# Side-chain changes in a minibinder against RimM

An arginine stands on a loop of the bacterial ribosome maturation factor RimM, offering a partner a positive charge, hydrogen-bond donors and a flat face to lie against. It belongs to a basic patch at one end of the site considered here, which continues across nonpolar strand residues bordered by acidic ones. The binder is a 63-residue minibinder, two helices joined by a loop.

Target sequence: MRCHRLKLGKPIHPIAKVTAISGFNGDVRLKPLSRYFDEYIGGVGLTIGSNPENSKSVSIQFVTGQGKRRRFKFHGINTQKTAEDIVGKTVYVETSNDANINMISKNLIDYKVVNELGDFIGNLIDVMWLPNNDAYIINNGEKEFLIPIIPEVIKCLDHKEQKIIIKMMDGLLD

Starting binder: GSSEAMLRWLAFLGEALEFAMKEIREDKGSDEFTEKETKEDLAMYQRRADIVRKQYARIKAKN

Backbone model:
Amino acid sequence: MRCHRLKLGKPIHPIAKVTAISGFNGDVRLKPLSRYFDEYIGGVGLTIGSNPENSKSVSIQFVTGQGKRRRFKFHGINTQKTAEDIVGKTVYVETSNDANINMISKNLIDYKVVNELGDFIGNLIDVMWLPNNDAYIINNGEKEFLIPIIPEVIKCLDHKEQKIIIKMMDGLLD
Amino acid sequence: GSSEAMLRWLAFLGEALEFAMKEIREDKGSDEFTEKETKEDLAMYQRRADIVRKQYARIKAKN
């Protein structure tokens, strides 16, 4: 069986999508695309755009709220109108090629999930970042099930074939 | 064994999902989030917590 290591991407990685405006002063809601969102969002090297090649430098001015209900104010985005112009765009960060960001990225959604024999198990429908474990949420067409993202279970990530190989165990589905 | 490791991890996932729901219920600055959005988020987390409990029970029963 051929297993490719996670392909290291460009030094620019997506960390969030701008999903909505908030209030009157340019604040927006962000949906994290990376587990390391909190570590990157307050720092330097951030850009925003429709793609990495057409993105512009940004930085956070302040954050309001807690957890998943946070609202983000970017420097220079000071009105509802300018906030509306960035809704739907992606926030990127420059990071080293060694960042382990891609294994737990929401960019993996819709990958096929197979067992070690190549039998179809389902499609990845979400990645959840949790305090002690991250989880893949998989749907086989009839039901959802969750697996921890750990080496004992996740055997290979094949970006070329858009495939995740897992080790099944008794009781997981039946 | 490996089933014990999986059961421990499922228990931790269940606790994390309950914590996420608690955070959503306790967000005091949530007037900018609709009642519908909040209800949908809580339902999603509850649905996944229920799946985790079922997976836990099945794996425990077989091992």

All structures and effects described here come from computation, not from experiment. Each variant is compared with the baseline, the best design up to that point.

In the starting model, the binder's first helix lies against target residues including Leu130, Pro148 and Met169. Its loop and the beginning of its second helix face the target's arginine, Arg69, along with Arg29 and Lys68. The second helix then runs past target Leu146 toward Asp174.

(1) With glutamine in place of Ala16, in the binder's first helix, predicted affinity stays about the same. Alanine rests against target Leu130, whereas glutamine reaches Pro131 and forms no hydrogen bond. One nonpolar contact seems to be traded for another of similar worth, and the baseline keeps alanine.

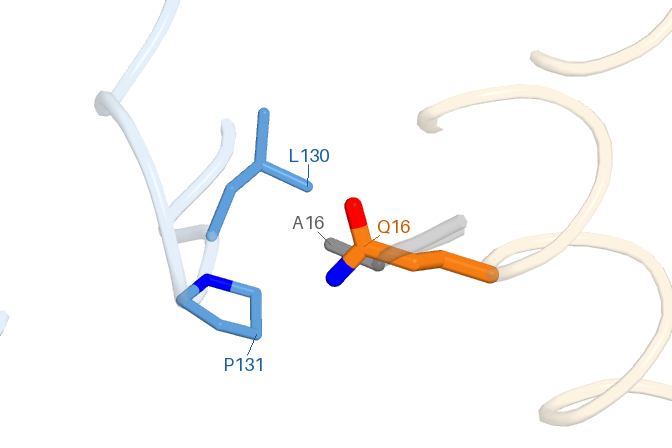
Glutamine in place of Ala16 near target Leu130 and Pro131, with the old side chain gray, the new one orange and target residues blue. Dashes in these pictures mark polar contacts in a single prediction; some don't hold up in repeat predictions, and the text doesn't count them.

(2) Asparagine in place of Lys62, near the end of the second helix, probably makes no difference to binding. Lysine lies against target Asp170 and forms a salt bridge with Asp174, while the shorter, neutral asparagine only grazes Asp170 and Gly171. The ion pair apparently adds little, as is common where water competes for the charges. Lysine stays.

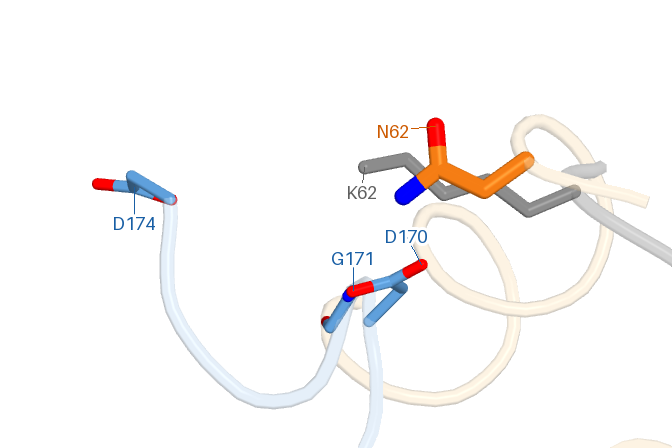
Asparagine in place of Lys62, with target Asp170, Gly171 and Asp174.

(3) The variant has isoleucine in place of Arg58, in the second helix; predicted binding is preserved. Arginine hydrogen-bonds to the backbone of target Gly171 and Leu172 and lies along the end of that chain. Isoleucine retains only a contact with target Asp174, which suggests that those bonds are dispensable. The baseline is unchanged.

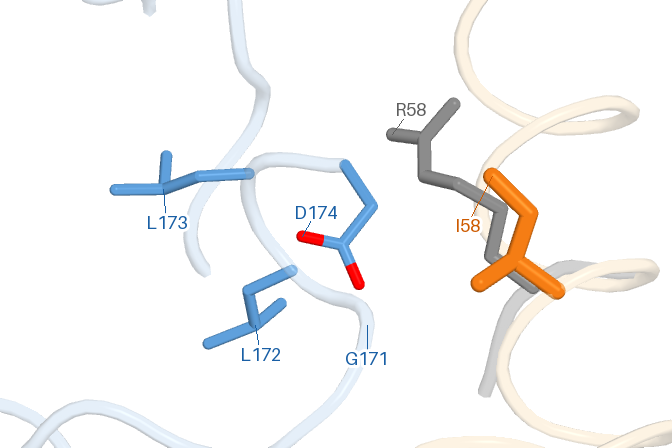
Isoleucine in place of Arg58, beside target residues Gly171 through Asp174.

(4) With aspartate in place of Ser30, in the binder's loop, predicted affinity goes up. Serine has no steady partner, and aspartate only brushes target Arg69 and Arg71. Attraction to these arginines or an altered loop shape could contribute, but such light contacts do not establish a cause. Asp30 enters the baseline.

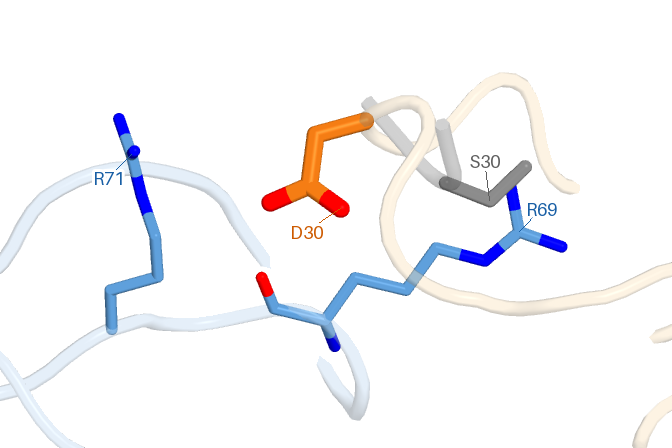
Aspartate in place of Ser30, with target Arg69 and Arg71.

(5) Tryptophan in place of Asp30 probably leaves binding as it is. The indole finds no lasting contact, and binder Asp27 loses its salt bridge to target Arg69. Since a large neutral residue does about as well as aspartate, charge alone is unlikely to explain the advantage over serine. Aspartate is retained.

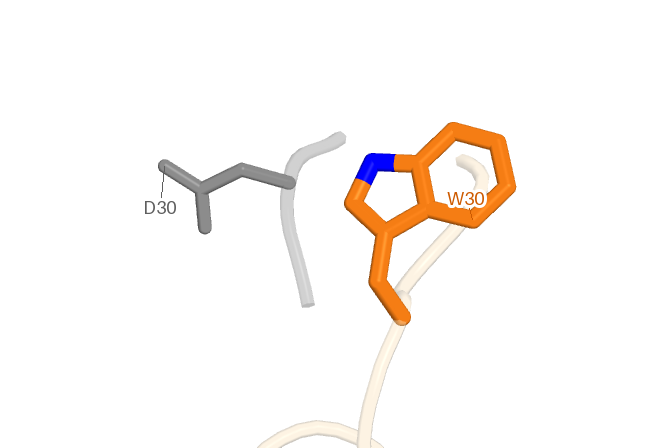
Tryptophan in place of Asp30, with the old binder laid onto the new pose and no target residue near enough to draw.

(6) Asparagine stands in place of Phe33, early in the second helix; modelled binding is maintained. The ring leans on target Arg69, which the small amide hardly reaches. Binder Asp27 also parts from that arginine, and binder Glu32 loses its hydrogen bond to target Ser22. These contacts appear to bear little load. The change is not adopted.

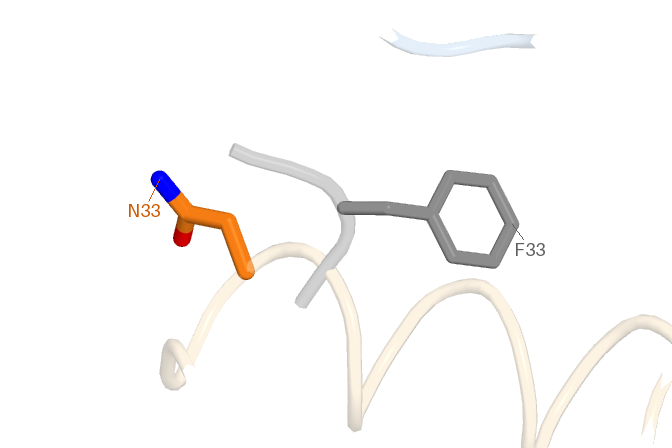
Asparagine in place of Phe33, with the old binder overlaid on the new pose and no target residue within drawing range.

(7) For isoleucine in place of Phe33, predicted affinity is about level with the baseline. The branched side chain leaves target Arg69 and just skims Arg29, while binder Thr34 takes up contact with Arg69. Together with the asparagine variant, this implies that the position needs no aromatic ring, although phenylalanine remains.

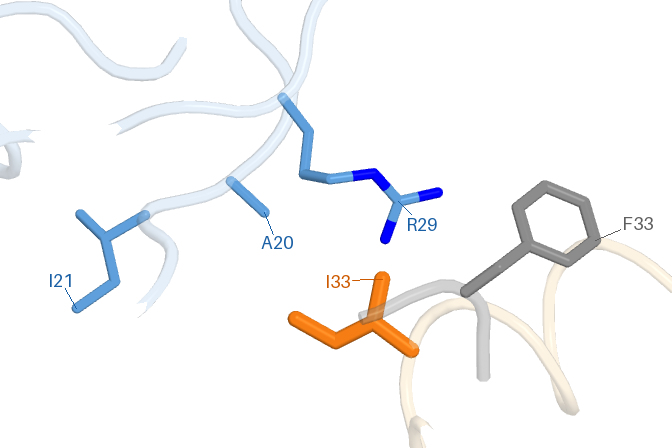
Isoleucine in place of Phe33 near target Ala20, Ile21 and Arg29, with the old binder laid onto the new pose.

(8) Glycine in place of Ser2, at the start of the first helix, probably has no effect on binding. Either residue makes only glancing contact with target Met169. Glycine tends to loosen a helix, but presumably there is little to disturb so near the terminus. Serine is kept.

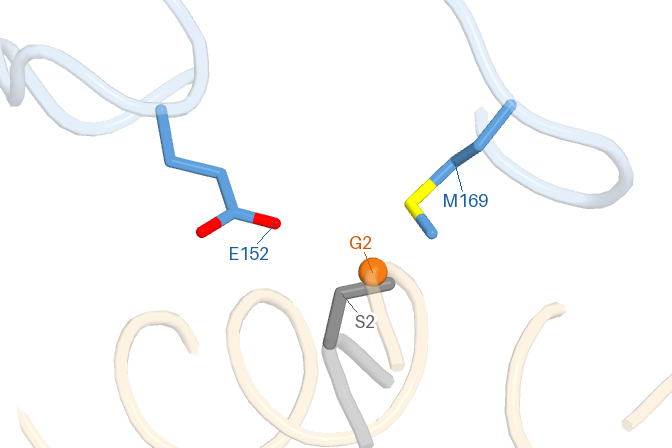
Glycine in place of Ser2, with target Glu152 and Met169.

(9) The variant carries valine in place of Arg58; computed binding is essentially unaltered. Valine still touches target Gly171 and Asp174, though its side chain cannot donate arginine's hydrogen bonds. As with isoleucine, neither length nor positive charge seems necessary here, and the baseline stands.

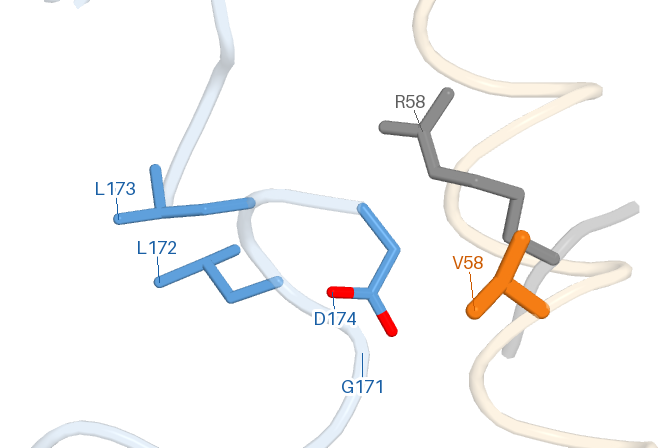
Valine in place of Arg58, beside target residues Gly171 through Asp174.

(10) With tyrosine in place of Leu13, in the first helix, predicted affinity stays much the same. Leucine contacts target Leu130 and Leu146. Tyrosine keeps these, extends to Ala135 and Pro148, and hydrogen-bonds to target Asn133. The cost of accommodating a larger, more polar group may cancel the added contacts. Leucine stays.

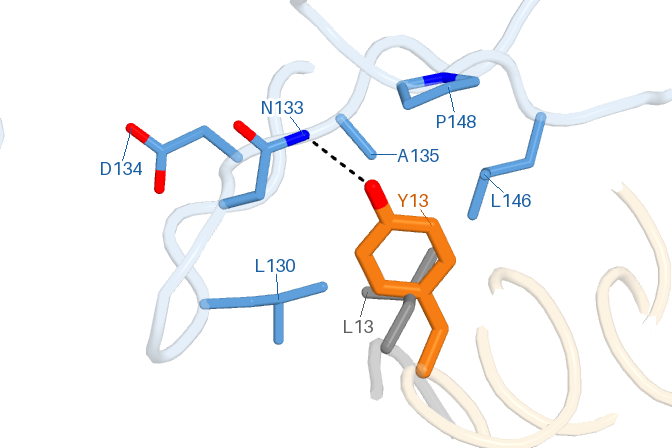
Tyrosine in place of Leu13, among target Leu130, Asn133, Ala135, Leu146 and Pro148.

(11) Leucine in place of Gln55, in the second helix, probably impairs binding. Glutamine lies against target Phe145 and hydrogen-bonds to the backbone of Leu146, in a strand. Leucine does neither and merely grazes target Gly171 and Leu172, while contacts along the binder's first helix rearrange. Loss of the bond to the strand is a likely cause, and the change is discarded.

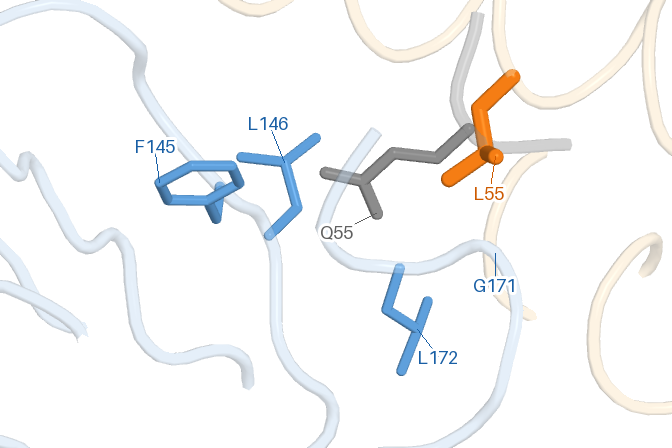
Leucine in place of Gln55, with target Phe145, Leu146, Gly171 and Leu172.

(12) Glutamine is again put in place of Ala16, now on the baseline containing Asp30; predicted binding is enhanced. Glutamine keeps alanine's contact with target Leu130 and adds hydrogen bonds to Asn133 and the backbone of Pro131. The pose shifts, and binder Asp41 gains a salt bridge to target Lys31. The amide had no hydrogen-bond partner on the target in the first variant, so its value seems to depend on how the binder sits. Gln16 is carried forward.

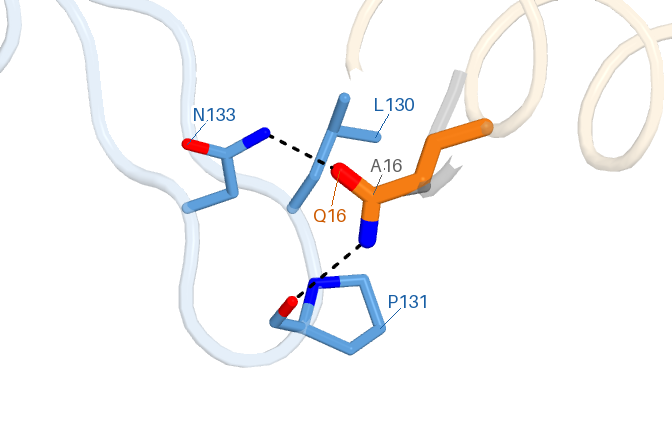
Glutamine in place of Ala16, with target Leu130, Pro131 and Asn133.

(13) With aspartate in place of Thr38, in the second helix, predicted affinity rises. Threonine has no steady contact in this baseline, whereas aspartate forms a salt bridge with target Lys68. Binder Asp27 and Thr34 also engage that lysine, and binder Asp30 pairs with target Arg69. The new carboxylate plausibly helps seat this whole end of the binder on the basic patch. Asp38 joins the baseline.

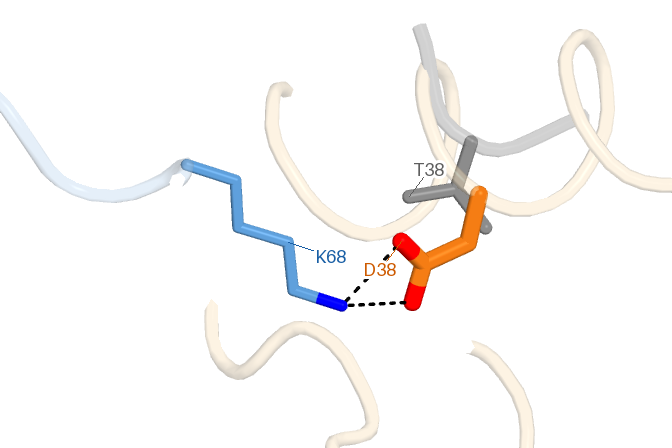
Aspartate in place of Thr38, with target Lys68.

(14) Valine in place of Phe12, in the first helix, probably impairs binding severely. Both residues scarcely reach target Asn133, so the direct contacts do not explain the loss. The ring may support the binder's own fold, or the β-branched valine may suit the helix poorly. Phenylalanine is retained.

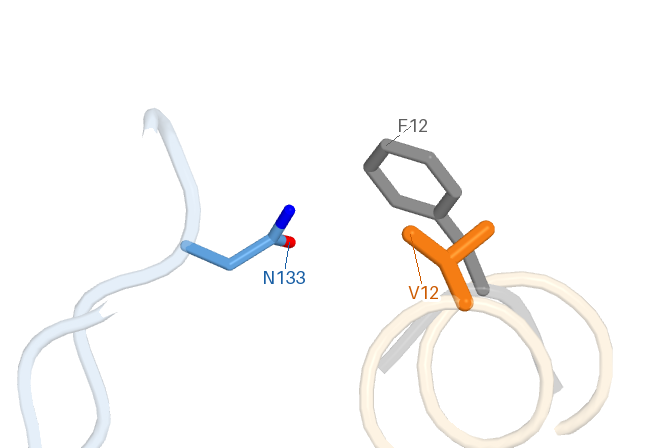
Valine in place of Phe12, with target Asn133.

(15) The variant has methionine in place of Gln55; predicted binding is diminished. Methionine is similar in reach and lies against target Phe145 and Leu146, but the hydrogen bond to the Leu146 backbone is gone. Leucine lacks the same bond, so both results point to the amide as the useful feature. Glutamine stays.

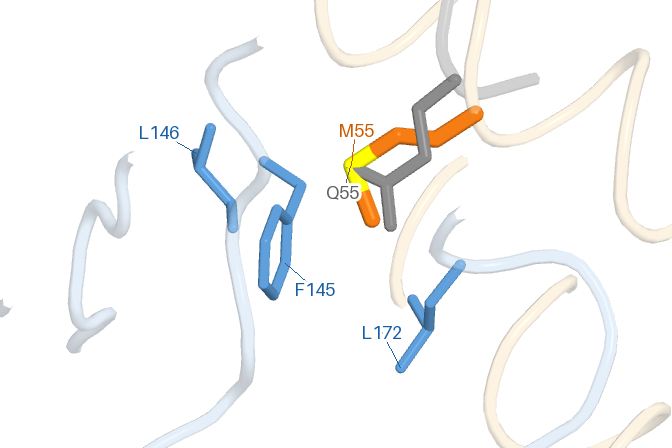
Methionine in place of Gln55, with target Phe145, Leu146 and Leu172.

(16) For arginine in place of Lys62, predicted affinity holds steady. Each rests against target Asp174 and carries the same charge. Given the similar result with asparagine, this position seems fairly indifferent to its side chain. The baseline keeps lysine.

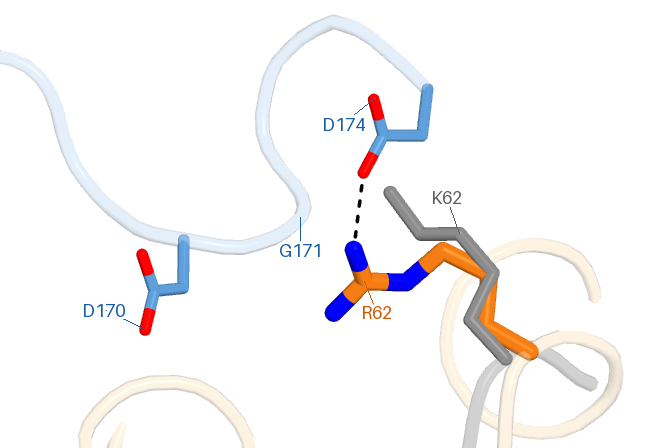
Arginine in place of Lys62, with target Asp170, Gly171 and Asp174.

(17) Tyrosine in place of Asp31, in the binder's loop, probably weakens binding greatly. A salt bridge with target Arg29 gives way to contact with Thr19. Binder Asp27 and Lys28 also lose their polar links to target Lys68 and Arg69. The bulky, neutral ring appears to unseat the loop, and new contacts elsewhere do not compensate. Aspartate remains.

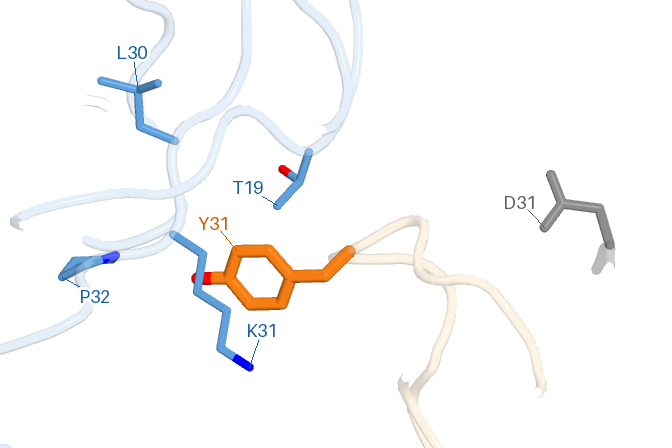
Tyrosine in place of Asp31 near target Thr19, Leu30, Lys31 and Pro32, with the old binder laid onto the new pose.

(18) Alanine returns in place of Gln16; modelled binding is reduced. The methyl group barely reaches target Leu130 and Asn133, and the hydrogen bonds to Asn133 and the Pro131 backbone disappear. This reversal supports a contribution from the amide in the present pose, and glutamine is kept.

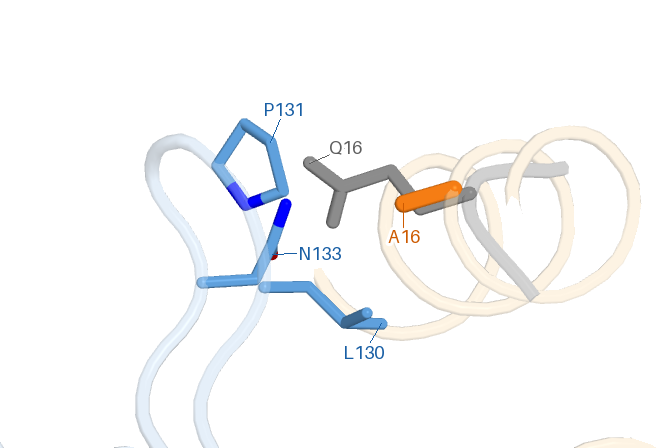
Alanine in place of Gln16, with target Leu130, Pro131 and Asn133.

The best design overall is variant 13, which combines glutamine in place of Ala16, aspartate in place of Ser30 and aspartate in place of Thr38. It is predicted to bind far better than the starting design, and its interface is modelled with confidence.

Final binder: GSSEAMLRWLAFLGEQLEFAMKEIREDKGDDEFTEKEDKEDLAMYQRRADIVRKQYARIKAKN

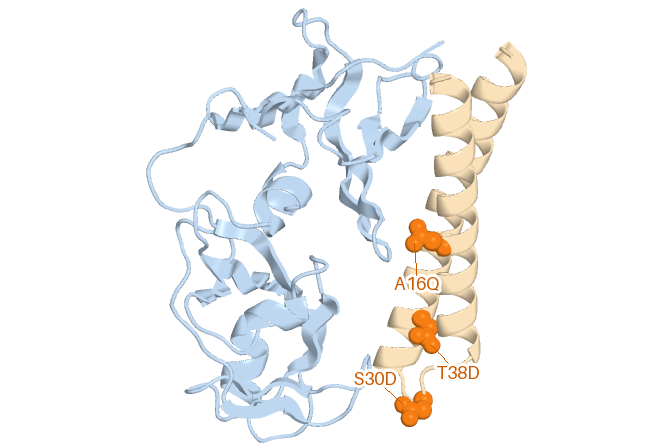
The whole final complex, with the target pale blue, the binder pale orange and the side chains that differ from the start as orange spheres.

Against this target, the predictions favor acidic side chains opposite the basic patch. Binder Asp38 pairs with target Lys68, and binder Asp31 with target Arg29. Aspartate is also preferred to serine at binder position 30, although tryptophan serves about equally. Along the helices, the predictions favor amides that can reach the target's backbone: binder Gln55 at target Leu146 and, where the pose allows, binder Gln16 at target Pro131.

In the model, binder Trp9, Leu13, Leu17, Ile51 and Val52 cover the target's nonpolar surface around Met128, Leu130 and Leu146. Binder Arg48 pairs with target Asp126, and binder Glu37 and Asp41 with target Lys31. Of these binder positions only 13 is varied, and tyrosine there brings no predicted gain. Binder positions 2, 33, 58 and 62 likewise tolerate the changes tried.

The predictions disfavor a nonpolar side chain at binder position 55 and, much more strongly, tyrosine in place of Asp31 or valine in place of Phe12. The last of these is a reason for care even with residues that hardly touch the target.